# Substitutions in a minibinder against an orphan protein from Spartinivicinus

The target was an orphan protein from Spartinivicinus: MASSVSENRKLTVIVRVEPGCLGPEGMSHIEEFCKFIYAKESALDYHFVNWSFIPRYDKDLSEFEFQIDNRKITPAMANKYLQMFSKELNAFEDELHDHLADYIEEYLAA

The starting minibinder was: SRRFRRLKYAINFLYSEAVEKGMEEAVEILDDLLRVIETEGEAEAFRRAAEAVSRLERMPFSPDSRRILAALRRLV

Predicted structure:
């Protein structure tokens, strides 16, 4: 099987990317950047995760949002889900921040 | 370094909220840190960030920015 987890039981991780992290012209580049991340084959390849990278236009919306079966779940529930795969939420988010910082530098250097 | 890229990520994230919400003191601090990042290099940027983090922690940042600020505290 290509995956041991069905699509509706995967953890959806919505990553809202802050335009300011791309610098003063971030708003003009944020949509292209989100496509850049999504198109990258990266170390973010967790077989149980569906990724979504979108601009963070509304700062009242969380940087990270978690869903299962198209229903929003709490960070506590996301942590419990991750524990099933021997992961911990804080470390997971920290790894994601590492990758975002790297992708930003890669994008800006291009 | 990855650590320096993480610093830049955090400072820009906080700066974006500070500007949007008109947090004048935060904008001054973060604008200065961004200038240091560009002109003084990694070691000075971390030293100046370490001096600023306690003041930033007392400012009314949103929960998401407070999570970034906690990460900043660990970096410095």
């Amino acid at each position: 099987m290509a995956s041991s987890v069905s699509e509706n039981r995967k953890l959806t991780v919505i990553v809202r990317v802050e335009p300011g992290c791309l610098g003063p012209e971030g708003m003009s580049h944020i949509e292209e950047f989100c496509k850049f991340i999504y198109a990258k084959e990266s170390a973010l390849d967790y077989h149980f995760v569906n990724w979504s990278f979108i601009p963070r236009y509304d700062k009242d919306l969380s940087e990270f949002e978690f869903q299962i079966d198209n229903r929003k779940i709490t960070p506590a529930m996301a942590n419990k889900y991750l524990q099933m795969f021997s992961k911990e939420l804080n470390a997971f988010e920290d790894e994601l921040h590492d990758h975002l910082a790297d992708y930003i530098e890669e994008y800006l250097a291009a | 370094s990855r650590r320096f890229r993480r610093l830049k990520y955090a400072i820009n994230f906080l700066y974006s909220e500070a500007v949007e919400k008109g947090m004048e003191e935060a904008v001054e601090i973060l604008d200065d840190l961004l200038r240091v990042i560009e002109t003084e290099g990694e070691a000075e940027a971390f030293r100046r960030a370490a001096e600023a983090v306690s003041r930033l922690e007392r400012m009314p940042f949103s929960p998401d920015s407070r999570r970034i600020l906690a990460a900043l505290r660990r970096l410095v």

Every structure and effect described here came from a computational prediction of the complex, and none was measured.

Design 1. Arg6Asn, in the binder's first helix, lowered predicted affinity relative to the reference (the best design so far, initially the starting sequence). Arginine had formed salt bridges with target Asp94 and Asp98 and rested against His97. The shorter, neutral asparagine managed only a hydrogen bond to Asp98.

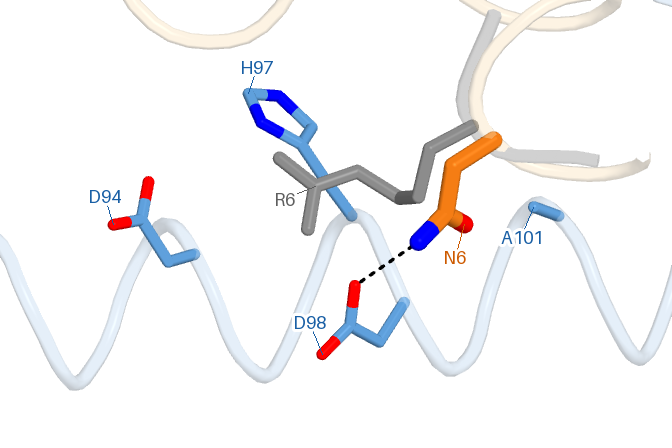
Arg6Asn, with the old side chain gray, the new one orange, and target Asp94, His97 and Asp98 blue. Here and below, any dashes link polar atoms that lie close in one sampled model; the discussion ignores those that don't recur across predictions.

Design 2. With Arg67Glu, in the binder's fourth helix, computed binding went down. The salt bridge to target Glu63 disappeared, and glutamate found no lasting partner. A negative charge probably suited this acidic neighborhood poorly.

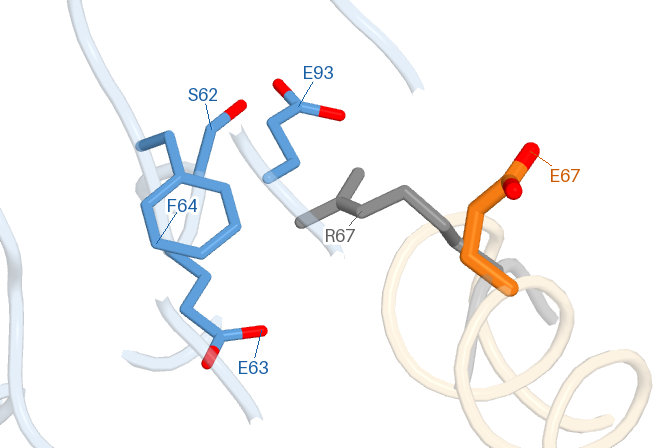
Arg67Glu beside target Glu63, Phe64 and Glu93.

Design 3. Arg2Lys, near the binder's N-terminus, left predicted affinity about the same. Lysine kept the salt bridge to target Asp102 but gave up arginine's contacts with Asp98, which suggested that those were dispensable.

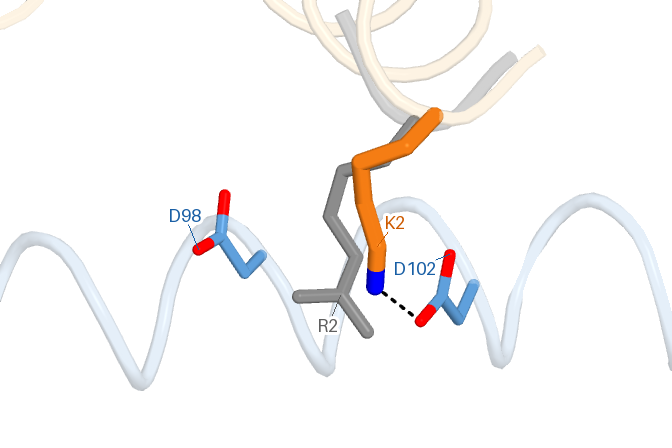
Arg2Lys with target Asp98 and Asp102.

Design 4. Lys8Gln, in the first helix, made predicted affinity fall. Lysine had paired with target Glu105, whereas glutamine only grazed Gly20, Cys21 and Gly23. Losing the charge pair was the likely cost.

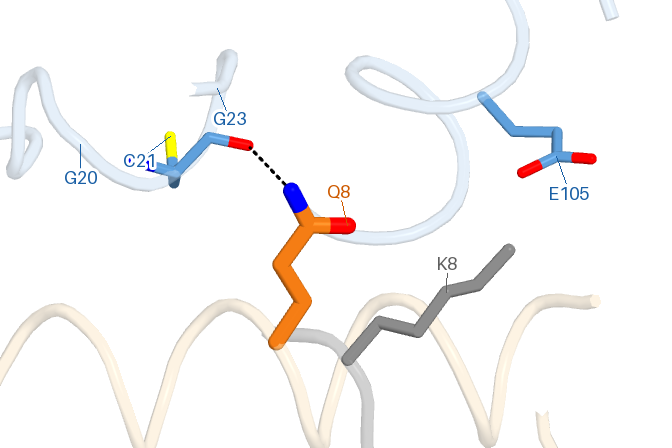
Lys8Gln near target Gly20, Cys21, Gly23 and Glu105.

Design 5. Arg5Ile, a turn earlier in that helix, sent computed binding sharply down. Isoleucine still lay against target Ala101 and Glu105 and also reached Ile104, but had no polar group for Asp102. Salt bridges from binder Arg2 to target Asp98 and binder Lys8 to target Glu105 vanished too, and the added hydrophobic contact apparently could not compensate.

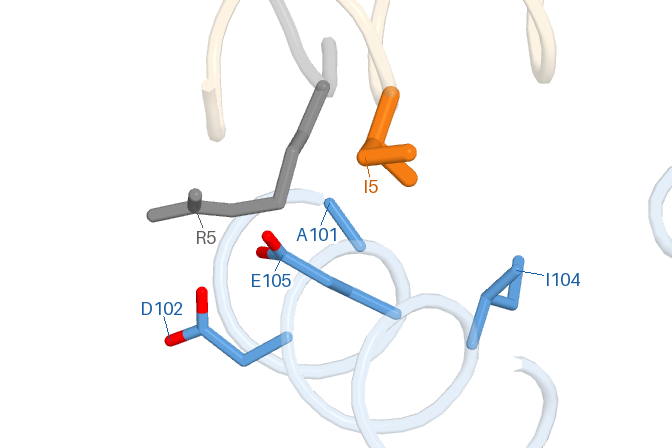
Arg5Ile with target Ala101, Asp102, Ile104 and Glu105.

Design 6. With Ile68His, in the fourth helix, predicted affinity rose, and this design became the reference. Isoleucine had hardly reached target Glu63 and His97, while histidine hydrogen-bonded to the former and leaned on the latter. These gains seemed to outweigh the loss of salt bridges from binder Arg2 to target Asp98 and binder Arg6 to target Asp94.

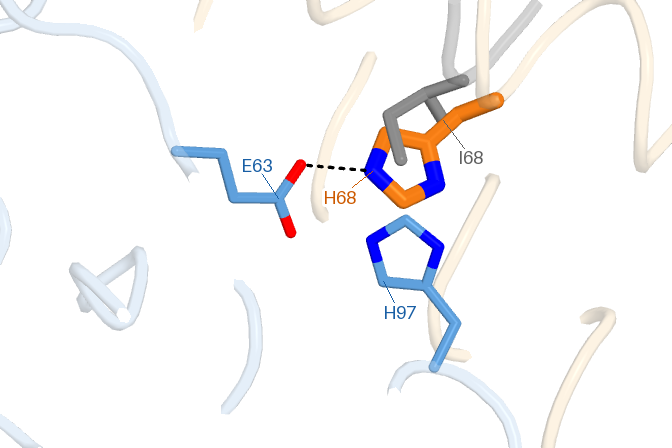
Ile68His beside target Glu63 and His97.

Design 7. Arg2Gln made little difference to computed binding and was not kept. Glutamine replaced the salt bridge to target Asp102 with a hydrogen bond and added another to the backbone of Asp98, while binder Arg6 gained a salt bridge to that same aspartate. A neutral polar residue appeared sufficient here.

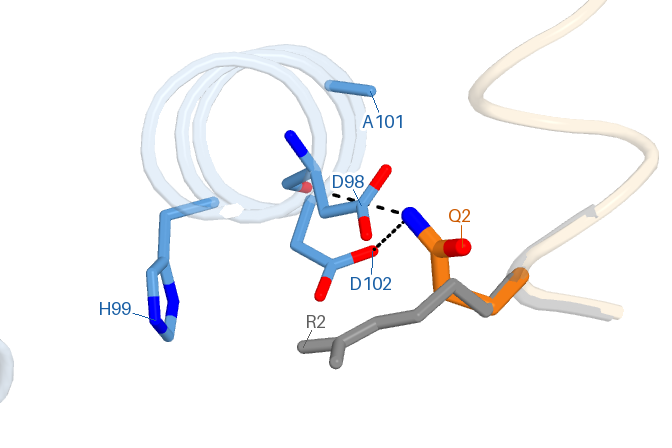
Arg2Gln near target Asp98, His99 and Asp102.

Design 8. Ser16Phe, farther along the first helix, brought a steep fall in predicted affinity. Serine had hydrogen-bonded to target Glu18 and Lys59. Phenylalanine pressed against both, and against Gly20, but made neither bond, suggesting that this target loop preferred a small polar partner.

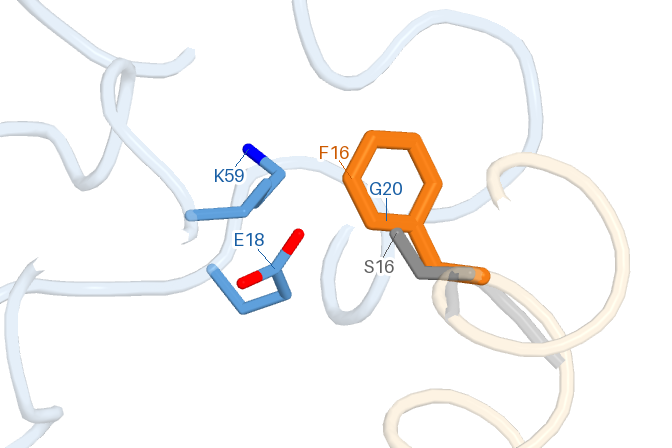
Ser16Phe with target Glu18, Gly20 and Lys59.

Design 9. After Asn12Tyr, also in the first helix, computed binding went far down. Both side chains sat against target Cys21, and the few shifts elsewhere did not explain so large a drop. The ring may have been too bulky for the site.

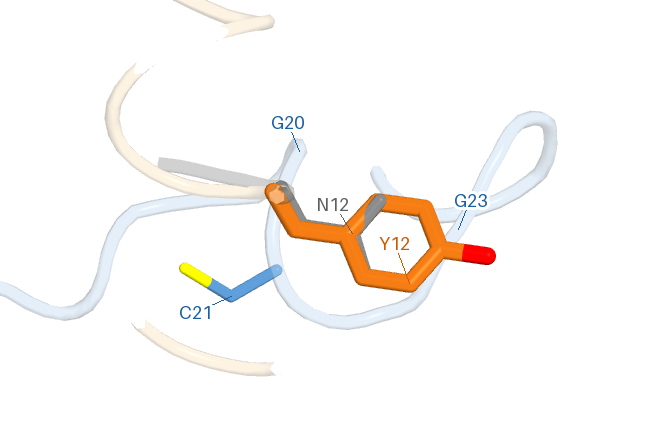
Asn12Tyr beside target Gly20, Cys21 and Gly23.

Design 10. Arg5Asn raised predicted affinity and joined His68 in the new reference. Asparagine stayed against target Ala101 and Glu105 and exchanged the salt bridge to Asp102 for a hydrogen bond, while binder Lys8 settled against target Glu105. Taken with the isoleucine result, this suggested that position 5 needed a polar link to the aspartate more than a positive charge.

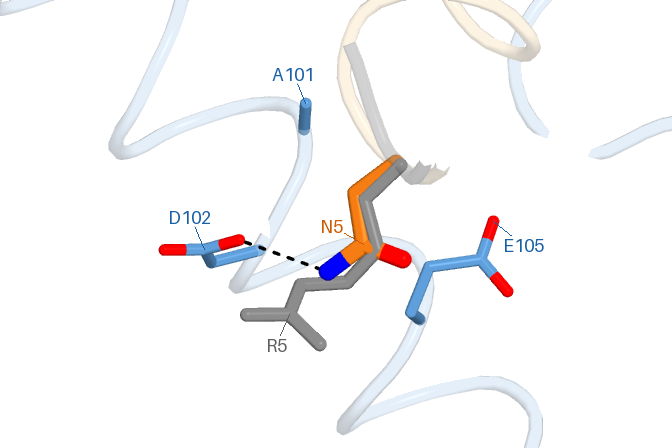
Arg5Asn with target Ala101, Asp102 and Glu105.

Design 11. With Glu17Arg, in the first helix, computed binding held roughly steady, so the reference stood. Arginine made fuller contact with target Lys59 than glutamate had, but brought its positive charge near target Arg56. Binder Tyr9 and Ser16 also lost hydrogen bonds, so gains and losses may have canceled.

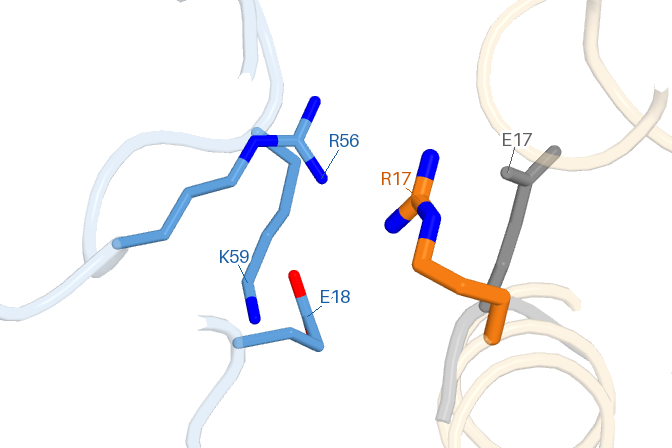
Glu17Arg near target Glu18, Arg56 and Lys59.

Design 12. Tyr9Phe, midway along the first helix, left predicted affinity essentially unchanged and was not adopted. The ring still nestled among target Cys21, His97, Leu100, Ala101 and Ile104. Removing the hydroxyl ended a hydrogen bond to target Glu63, which apparently mattered little.

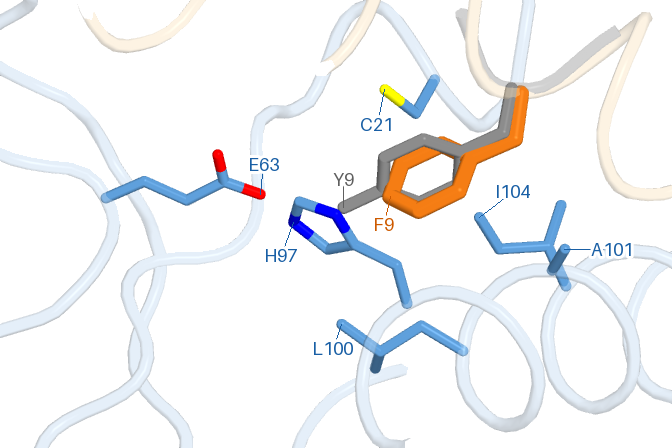
Tyr9Phe among target Cys21, Glu63, His97, Leu100, Ala101 and Ile104.

Design 13. Tyr9Asp brought computed binding down. Of tyrosine's partners, the short, charged aspartate retained only target Ala101. Since phenylalanine had been tolerated, the ring's coverage of this largely hydrophobic patch was probably what counted.

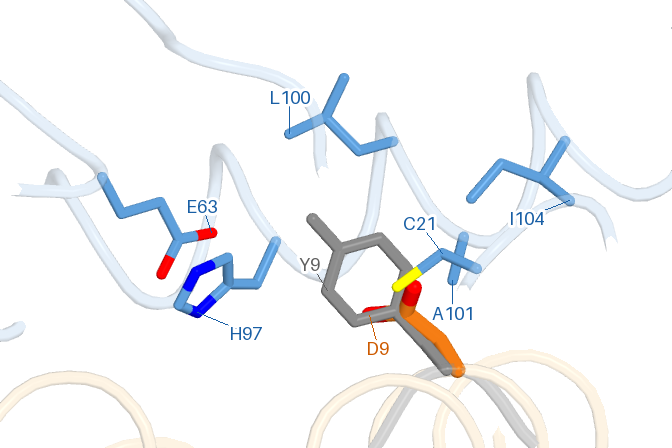
Tyr9Asp among target Cys21, Glu63, His97, Leu100, Ala101 and Ile104.

Design 14. With Asn12Trp, predicted affinity fell steeply. Tryptophan spread beyond target Cys21 to Gly20, Gly23 and Pro24, even hydrogen-bonding to the Gly20 backbone. However, binder Asn5 lost its hydrogen bond to target Asp102, and binder Lys8 and Tyr9 each lost some packing. As with tyrosine, a large ring seemed hard to accommodate here.

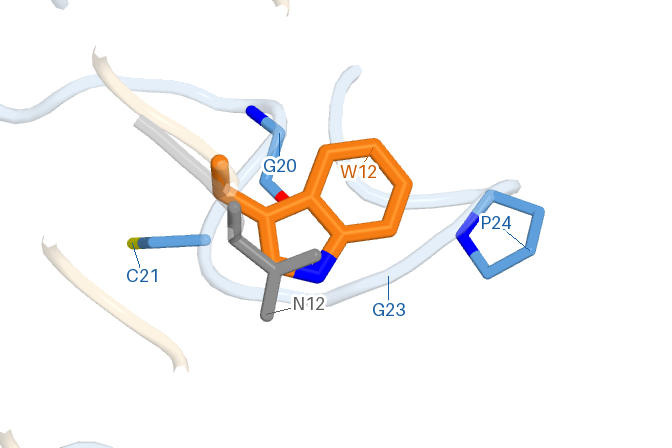
Asn12Trp beside target Gly20, Cys21, Gly23 and Pro24.

Design 15. Ser16Arg moved computed binding down. Arginine touched target Gly20, but gave up serine's hydrogen bonds to Glu18 and Lys59 and placed a like charge near that lysine. Both larger replacements had now broken those bonds, a plausible shared cause.

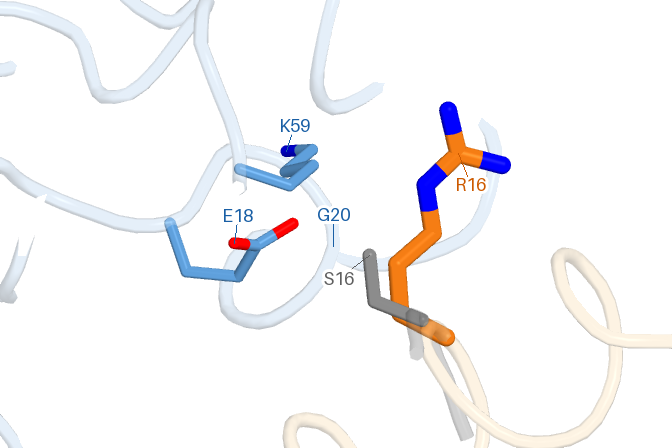
Ser16Arg with target Glu18, Gly20 and Lys59.

Design 16. Arg6Leu lowered predicted affinity. In the reference, arginine only rested on target His97, and leucine reached Asp98 and Ala101 as well, so the direct contacts did not explain the fall. With asparagine also unfavorable, a general attraction between arginine and the acidic target helix may have mattered.

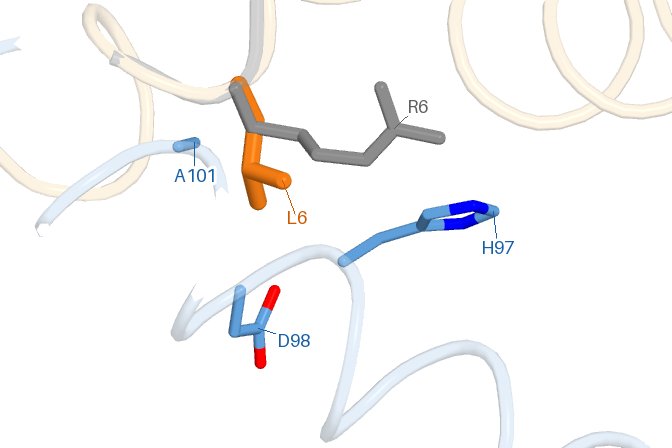
Arg6Leu near target His97, Asp98 and Ala101.

Design 17. Arg2Lys, now alongside Asn5 and His68, left computed binding about level and was not retained. Either side chain formed a salt bridge with target Asp102.

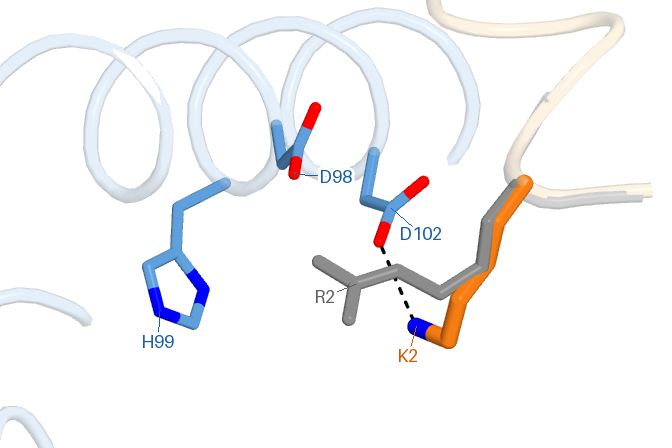
Arg2Lys with target Asp98, His99 and Asp102.

Design 18. After Lys8Arg, predicted affinity stayed about where it was, and lysine remained in the reference. Arginine preserved both the packing and the salt bridge with target Glu105. Set beside the drop with glutamine, this pointed to positive charge as the useful feature.

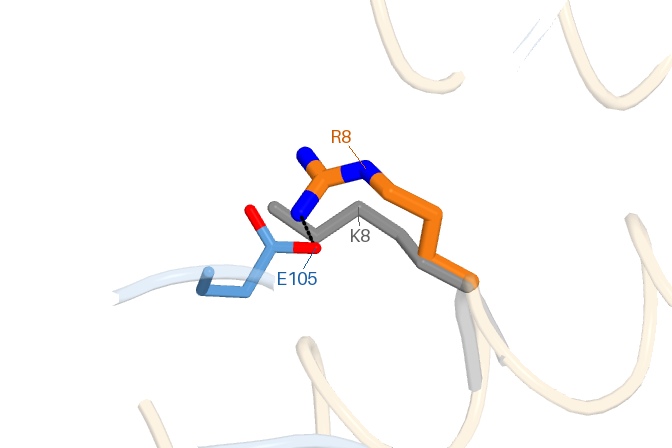
Lys8Arg beside target Glu105.

The best overall was design 10, which carried Ile68His and Arg5Asn and had a confidently modeled interface, with higher predicted affinity than the start: SRRFNRLKYAINFLYSEAVEKGMEEAVEILDDLLRVIETEGEAEAFRRAAEAVSRLERMPFSPDSRRHLAALRRLV

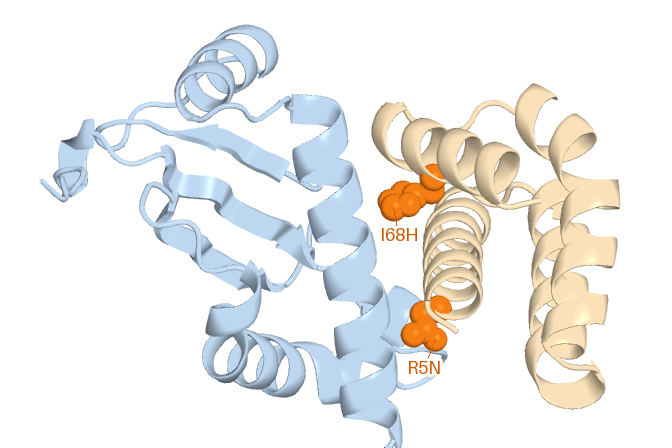
The final complex, with the target pale blue, the binder pale orange, and the Arg5Asn and Ile68His side chains as orange spheres.

The predictions favored an aromatic anchor surrounded by polar contacts, mostly on the binder's first helix. Tyrosine or phenylalanine at binder position 9 covered the patch around target Leu100, Ala101 and Ile104. Along the acidic target helix, the preferred binder residues were asparagine at 5, arginine at 6 and either lysine or arginine at 8, while position 2 accepted arginine, lysine or glutamine. Near target Glu18, Cys21 and Lys59, the binder's compact Asn12 and Ser16 fared best. On the fourth helix, the predictions favored histidine at 68, hydrogen-bonded to target Glu63, and arginine at 67, which ended up paired with target Glu93.

The binder choices to avoid, by these predictions, were large rings at 12 or 16, arginine at 16, acidic residues at 9 or 67, a purely hydrophobic side chain at 5, and loss of positive charge at 6 or 8. Touching more of the target did not reliably raise computed binding, which seemed to depend more on matching each site's size and polarity.